User: How can an antibody grip a largely helical site that mixes charged side chains with exposed hydrophobic ones? The target is glutaredoxin from Pseudomonadota.

Target sequence: MKSVEIYTSPLCGFCHAAKRLLKQKGVEFSEVNVLTNPGRKQEMIQRANGGYTVPQIFIGETHVGGCDELYALEQAGKLDPLLAA

Starting antibody Fv: VH: EVQLVESGGGLVQPGGSLRLSCAASGFTISKYDMNWVRQAPGKGLEWVGEIDDEKDGGTTHYAESVKGRFTISRDDSKNSLYLQMNSLKTEDTAVYYCAREDTVREGGGRNYNGFDPWGQGTTVTVSS VL: DIVMTQTPLSLSVTPGQPASISCKSSQSVLQSRGKTFLNWVLQKPGQSPQRLIYEVSKRDSGVPDRFSGSGSGTDFTLKISRVEAEDVGVYYCMQGFAHITFGQGTKLEIK

This is the structural model for those sequences.
């Protein structure tokens, strides 16, 4: 199983939705709250090639993107292979 | 027997505050996502917010209509859920239900199978 | 967020006759691991809501087999094969996957 990281902020509805999908699939993930960890927001932006909004989701070294991209992978049947590879 | 009992409802003026309680019995409240749902007079059900189970750190989430005004908390020693409502508006008038999200799944992912049980509700009236 | 639209909003049924309630979502209700988290809730007069159907078609414990749910994507249906007096109340569909939302409710009455 690849490691999963999600960058979030408080009161972020898309972050909540992304986490519910990961939890539904039984995926262990680490959460980085960029508001309570201010130094980690610049890290997110660099890893996301300039993406500055939350959520940002990484599976292994792959930048998935945000909530919509995660759901699109699941809808297309591509999320499980990405997690396993 | 798994049961939820709400209390703390009443009459309050606009701009006021009220704290609702929800006592759980027959299960450990911190092991489940817990939710508040409200129903305005003559209207349908509206989700208010949730607090995640202890494995997810007890993180709270709210409907846009109540963000910044309502706070959900949990007291594990009393096996109880709370809804602190501040800056109340007339549109907050409703019966408030607490509900346990059915997320039990051994060895796998979570299934979000709705709410079971629901409490009996407590009435909040916001009126001049 | 996903808007759940129920039709009809009110239904008057002679005992023993079938009833059908439609729930349409503004976006496809996501299917994950072969499961769709579309639920039906019944609120009987003077009572709190109670779960009726989960995962589109699975009856909660104690729910009679005259209740059946079906559907996928954006279109879901609750059917009652033979309505009984105890079935009166308001039926809500509910999507519970992301940003929990309810339909407006369908009031079932006996005539």
């Amino acid at each position: 199983m690849k490691s999963v990281e999600i960058y979030t902020s408080p009161l972020c509805g898309f972050c909540h939705a992304a986490k519910r999908l990961l939890k539904q699939k039984g995926v262990e993930f680490s959460e980085v709250n960029v508001l309570t960890n201010p130094g980690r927001k610049q890290e997110m932006i660099q890893r996301a090639n300039g993406g500055y909004t939350v959520p940002q989701i990484f599976i292994g070294e792959t930048h998935v993107g945000g909530c919509d991209e995660l759901y699109a992978l699941e809808q297309a049947g591509k999320l499980d292979p990405l997690l396993a590879a | 027997e798994v049961q939820l009992v709400e209390s703390g409802g009443g009459l309050v003026q606009p701009g006021g505050s009220l704290r609702l309680s929800c006592a759980a019995s027959g299960f450990t409240i911190s092991k489940y996502d817990m939710n508040w749902v409200r129903q305005a007079p003559g209207k349908g059900l509206e989700w208010v917010g949730e607090i995640d189970d202890e494995k997810d750190g007890g993180t709270t989430h709210y409907a846009e209509s109540v963000k910044g005004r309502f706070t959900i908390s949990r007291d594990d020693s009393k096996n109880s859920l709370y809804l602190q409502m501040n800056s109340l508006k007339t549109e907050d008038t409703a019966v408030y239900y607490c509900a346990r999200e059915d997320t039990v799944r051994e060895g796998g992912g979570r299934n979000y199978n709705g709410f079971d049980p629901w409490g009996q509700g407590t009435t909040v009236t916001v009126s001049s | 967020d996903i808007v759940m639209t129920q039709t009809p909003l009110s239904l008057s049924v002679t005992p023993g006759q079938p009833a059908s309630i439609s729930c349409k979502s503004s976006q496809s209700v996501l299917q994950s691991r072969g499961k769709t988290f579309l639920n039906w809730v019944l609120q009987k007069p003077g009572q709190s809501p109670q779960r009726l159907i989960y995962e589109v078609s699975k009856r909660d414990s104690g729910v009679p087999d005259r209740f059946s749910g079906s559907g996928s994507g954006t279109d879901f249906t609750l059917k009652i094969s033979r309505v009984e007096a105890e079935d009166v109340g308001v039926y809500y569909c509910m999507q519970g996957f992301a940003h929990i939302t309810f339909g407006q409710g369908t009031k079932l009455e006996i005539k």

Reply: It must make up for the water those charges lose on binding, while fitting the nonpolar surface between them. Every structure and effect here comes from computed predictions and their comparison, not from measurement. Numbering runs sequentially along each chain, and each candidate is built on and compared with the best so far, the incumbent.

User: Heavy-chain D56 forms a salt bridge with target K23. Does D to E at position 56 leave binding unchanged?

Reply: No, predicted binding drops. No reliable pose emerges, but the longer acid may misplace the charge.

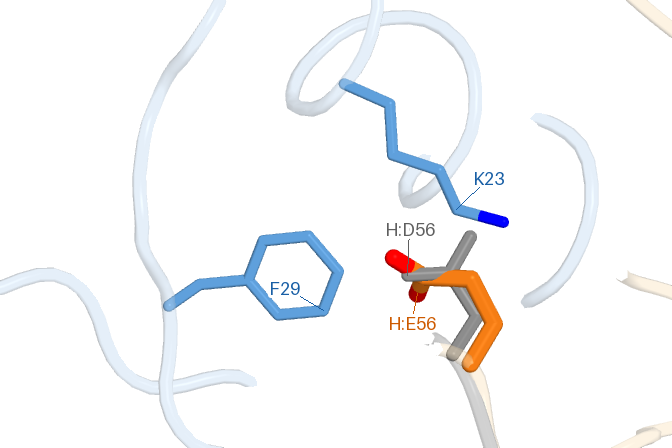
Heavy-chain D to E at position 56, old side chain gray and new orange, with target K23 and F29 in blue. The close-ups each come from a single predicted structure, whose polar contacts are dashed; the text follows the consensus of the predictions, so the two can differ.

User: Heavy-chain G109 grazes target K23 through G26. Does G to N at position 109 make a worse binder?

Reply: Yes, it is predicted to bind worse. Its placement is too uncertain to show why.

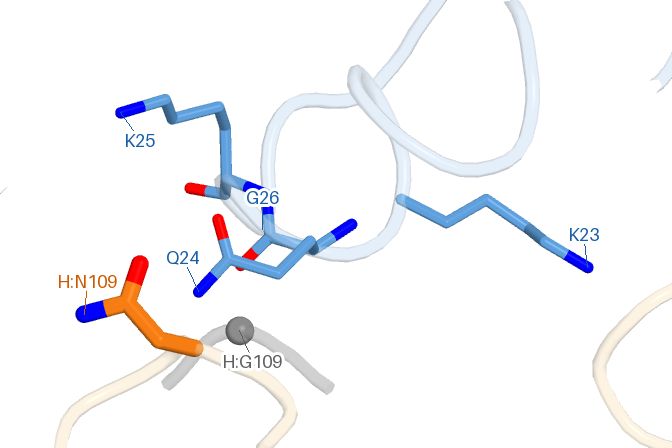
Heavy-chain G to N at position 109, with target K23 through G26.

User: Light-chain H99 hydrogen-bonds to the backbone of target G13 and rests against A17. Does H to P at position 99 give the target a stronger partner?

Reply: Yes, a stronger predicted partner, which becomes the incumbent. P99 makes no consistent contact, but light-chain A98 now meets target H16, while light-chain S32 loses its hydrogen bond to target E74. Proline may help by shaping the loop.

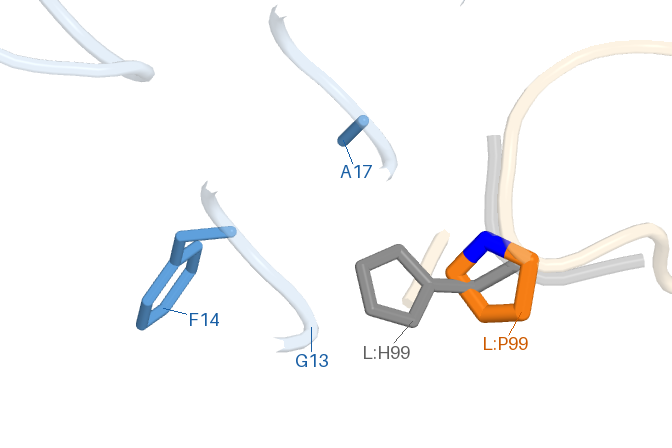
Light-chain H to P at position 99, with target G13, F14 and A17.

User: Take heavy-chain E to P at position 101 and R to K at position 110, with light-chain S to I at position 28. E101 pairs with target R20, R110 contacts target K23 and Q24, and S28 skims target Q75. Stronger or weaker?

Reply: Much weaker, as modelled, with no dependable pose. Losing the R20 salt bridge is a plausible cause, though the mutations are not separated.

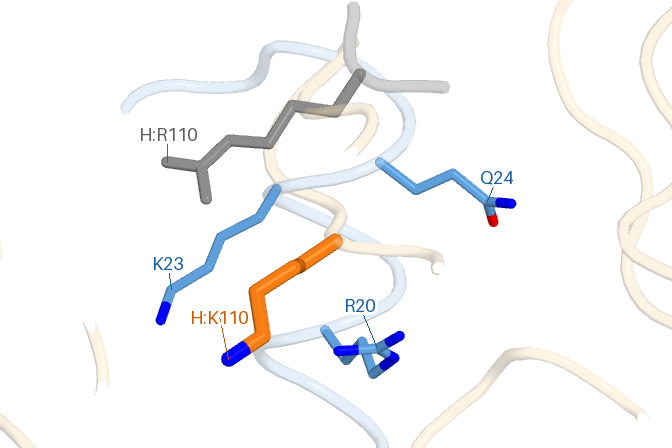
Heavy-chain R to K at position 110, overlaid on the incumbent's pose, with target R20, K23 and Q24.

User: In this incumbent, heavy-chain G109 brushes target Q24 through G26. Which way does affinity move with G to N at position 109 now?

Reply: Sharply downward in the prediction, and again no settled pose explains it.

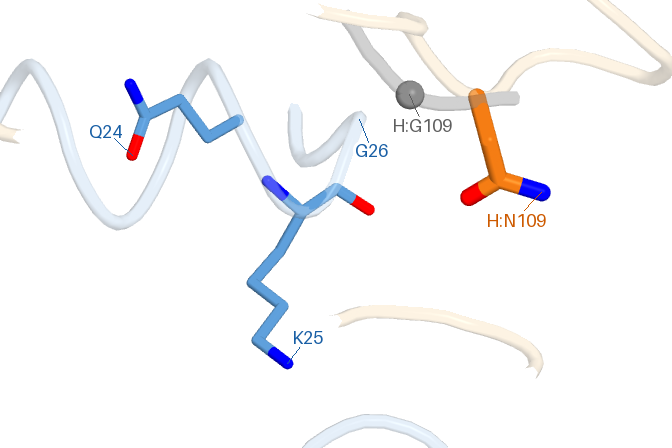
Heavy-chain G to N at position 109, with target Q24 through G26.

User: Light-chain Q31 just reaches target E74. Does Q to D at position 31 leave binding unchanged?

Reply: No, computed binding rises, and the mutation is kept. D31 only grazes target Q24 and E74, but light-chain S32 gains hydrogen bonds to target K25 and E74. That indirect gain may outweigh the losses, which include a salt bridge from heavy-chain E50 to target R20.

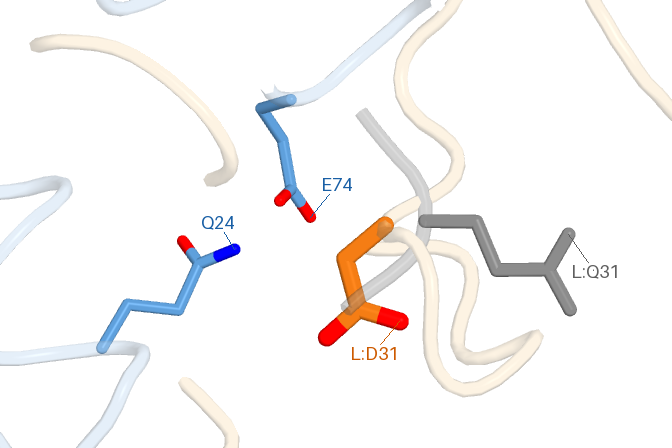
Light-chain Q to D at position 31, with target Q24 and E74.

User: Consider heavy-chain Y to R at position 112, with light-chain D to Y at position 31 and R to P at position 33. Y112 lies against target R20 and Q24, and the other two touch the target lightly. Is this a worse binder?

Reply: Yes, far worse by prediction, with no trustworthy pose. Arginine might repel target R20, or proline might distort its loop.

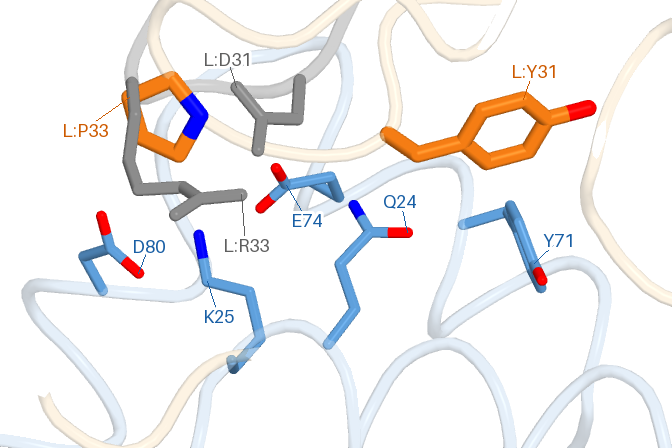
Light-chain D to Y at position 31 and R to P at position 33, overlaid on the incumbent's pose, with target Q24 and E74.

User: Heavy-chain E101 forms a salt bridge with target R20. Does E to D at position 101 make a stronger partner?

Reply: No, a much weaker one is predicted. The pose is unresolved, but since the charge is preserved, reach probably matters.

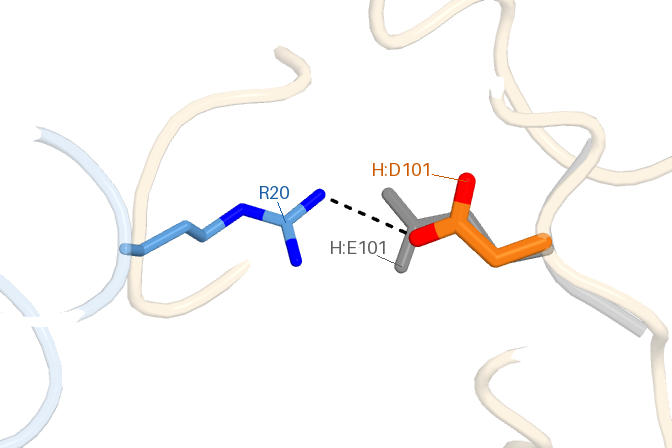
Heavy-chain E to D at position 101, with target R20.

User: Take heavy-chain D to T at position 52 and G to N at position 109, with light-chain G to T at position 96. D52 pairs with target K23, G109 skims the target, and the G96 backbone hydrogen-bonds to target R20. Stronger or weaker?

Reply: Much stronger, as modelled, so all three carry forward. T52 and N109 make only glancing contact, and T96 keeps the backbone bond. Heavy-chain D33 takes over the salt bridge to target K23, and heavy-chain H61 gains a hydrogen bond to target K19. No single mutation can take the credit. N109 hurts twice on its own, so its effect may depend on context or be outweighed here.

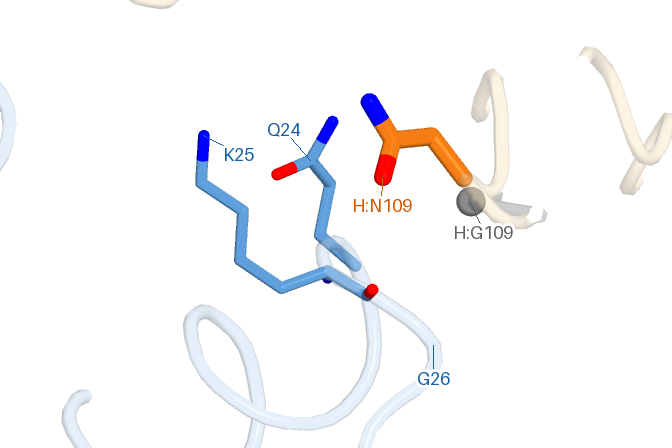
Heavy-chain G to N at position 109, with target Q24 through G26.

User: Heavy-chain D33 now pairs with target K23. Where does affinity go with D to Y at position 33?

Reply: Predicted affinity goes down. Tyrosine scarcely meets target R20 and K23, and heavy-chain D56 also loses its salt bridge to K23. New contacts elsewhere apparently cannot replace those charge pairs.

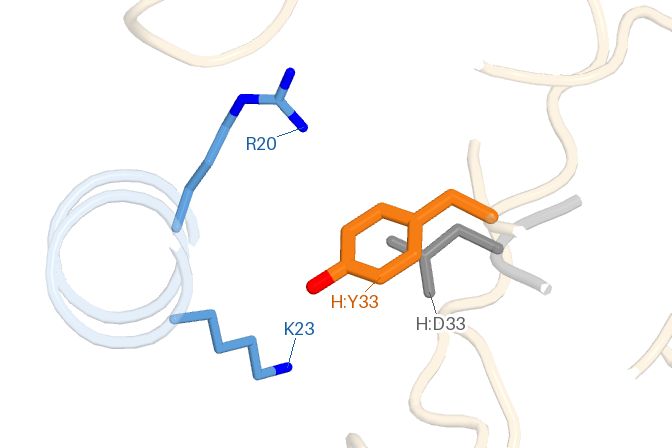
Heavy-chain D to Y at position 33, with target R20 and K23.

User: Consider heavy-chain Y to F at position 112, with light-chain T to A at position 96 and A to G at position 98. Y112 covers target R20, K23 and Q24, while the other two hydrogen-bond to R20 through their backbones. Is binding unchanged?

Reply: No, computed binding falls steeply. Both backbone bonds survive, but F112 only brushes target R20. Lost packing may be responsible, though any of the three could contribute.

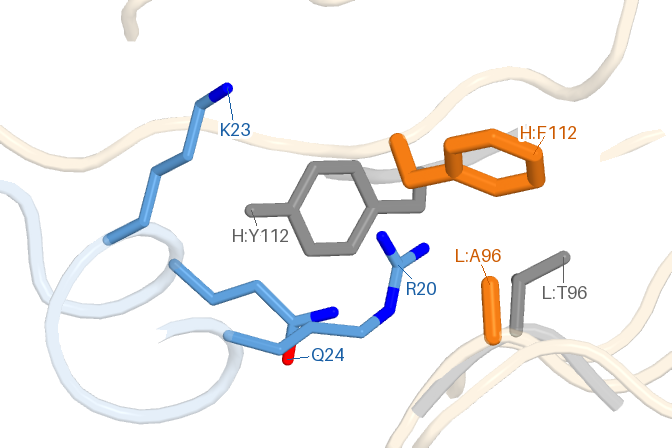
Heavy-chain Y to F at position 112 and light-chain T to A at position 96, with target R20, K23 and Q24.

User: Starting from those same contacts, is the binder worse after heavy-chain Y to L at position 112 alone?

Reply: Yes, it is expected to bind far worse. Leucine retains only the contact with target Q24, suggesting that tyrosine's broad side chain is needed to span R20 and K23 too.

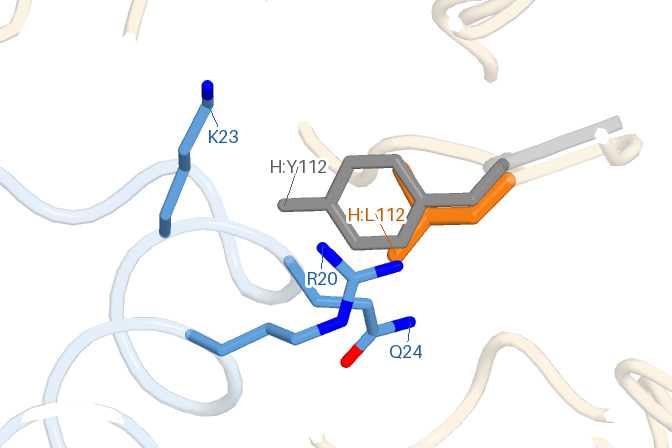
Heavy-chain Y to L at position 112, with target R20, K23 and Q24.

User: Take heavy-chain Y to N at position 112, with light-chain R to H at position 33 and F to M at position 97. Y112 covers that same patch, R33 has no stable contact, and F97 sits against target L21 and Y71. Is this a stronger partner?

Reply: No, a far weaker one by prediction, without a reliable pose. Removing both rings probably costs packing.

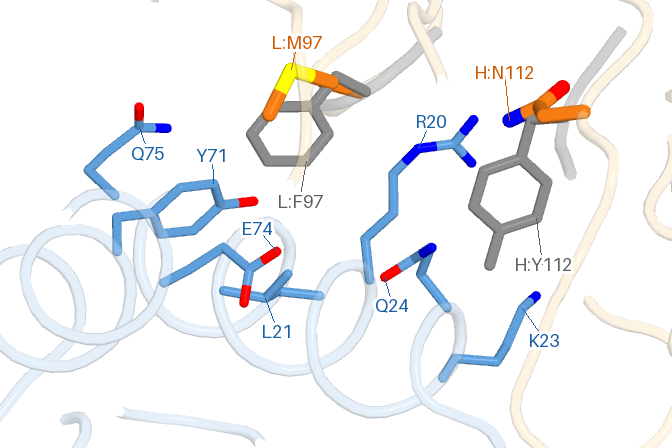
Light-chain F to M at position 97 and heavy-chain Y to N at position 112, overlaid on the incumbent's pose, with target R20, L21 and Y71.

User: The light-chain T96 backbone hydrogen-bonds to target R20. With T to Q at position 96, stronger or weaker?

Reply: Weaker, as modelled. The bond persists, but light-chain F97 loses its packing against target L21, so the longer side chain may shift the loop.

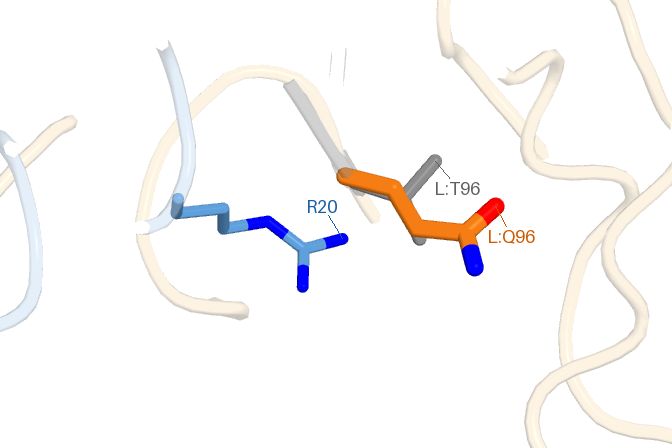
Light-chain T to Q at position 96, with target R20.

User: Consider heavy-chain D to Y at position 33, with light-chain S to K at position 32 and F to T at position 37. D33 pairs with target K23, S32 hydrogen-bonds to target K25 and E74, and F37 leans on target Q24. Which way does affinity move?

Reply: Far downward in the prediction, and the pose is uncertain. Y33 is unfavorable alone, and the other mutations may add to the cost.

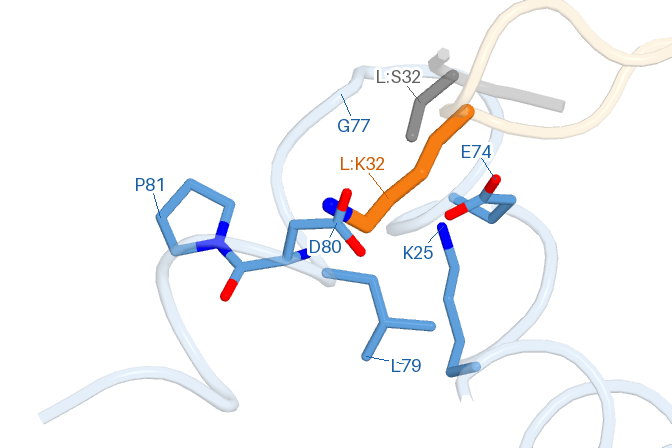
Light-chain S to K at position 32, overlaid on the incumbent's pose, with target K25 and E74.

User: Take heavy-chain E to R at position 50 and G to L at position 108, with light-chain F to M at position 97. E50 hydrogen-bonds to target H16, G108 grazes target K25 and G26, and F97 covers target L21 and Y71. Is binding unchanged?

Reply: No, predicted binding drops greatly. No dependable pose emerges, and the charge reversal, added bulk and lost ring cannot be disentangled.

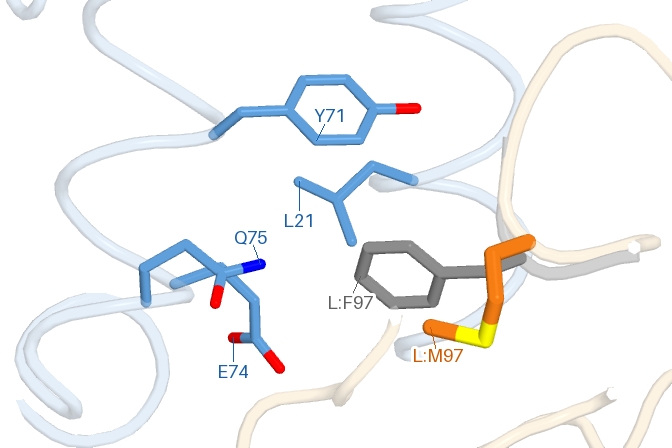
Light-chain F to M at position 97, overlaid on the incumbent's pose, with target L21 and Y71.

User: Which candidate is best overall, and what does this target want?

Reply: The incumbent carrying heavy-chain T52 and N109 with light-chain D31, T96 and P99 is best, and is predicted to bind far better than the start.

Its sequence: VH: EVQLVESGGGLVQPGGSLRLSCAASGFTISKYDMNWVRQAPGKGLEWVGEITDEKDGGTTHYAESVKGRFTISRDDSKNSLYLQMNSLKTEDTAVYYCAREDTVREGGNRNYNGFDPWGQGTTVTVSS VL: DIVMTQTPLSLSVTPGQPASISCKSSQSVLDSRGKTFLNWVLQKPGQSPQRLIYEVSKRDSGVPDRFSGSGSGTDFTLKISRVEAEDVGVYYCMQTFAPITFGQGTKLEIK

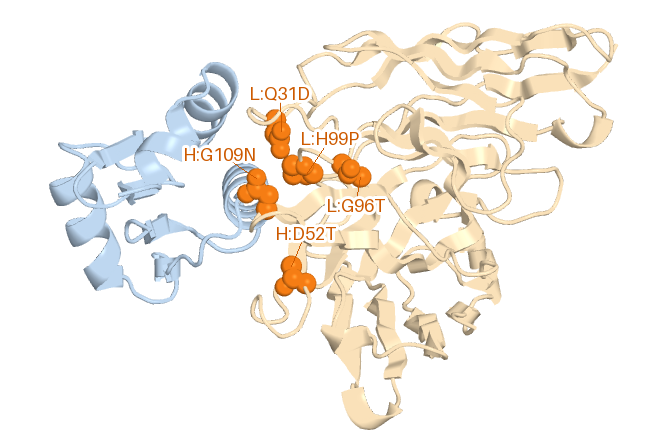
The final complex, target pale blue and binder pale orange, with mutated side chains as orange spheres.

The predictions favor acids of particular lengths facing the target's basic helix: heavy-chain D33 and D56 at target K23, and heavy-chain E101 at target R20. They favor heavy-chain Y112 across target R20, K23 and Q24 and, less certainly, aromatic light-chain F97 against target L21 and Y71. Polar contacts complete the interface, from heavy-chain E50 to target H16, light-chain S32 to target K25 and E74, and the light-chain T96 and A98 backbones to target R20.

They argue against resizing or removing those three acids, shrinking the tyrosine, or placing glutamine at light-chain position 96. Residues with little direct contact also deserve care, since they appear to position the neighbors that carry the interface.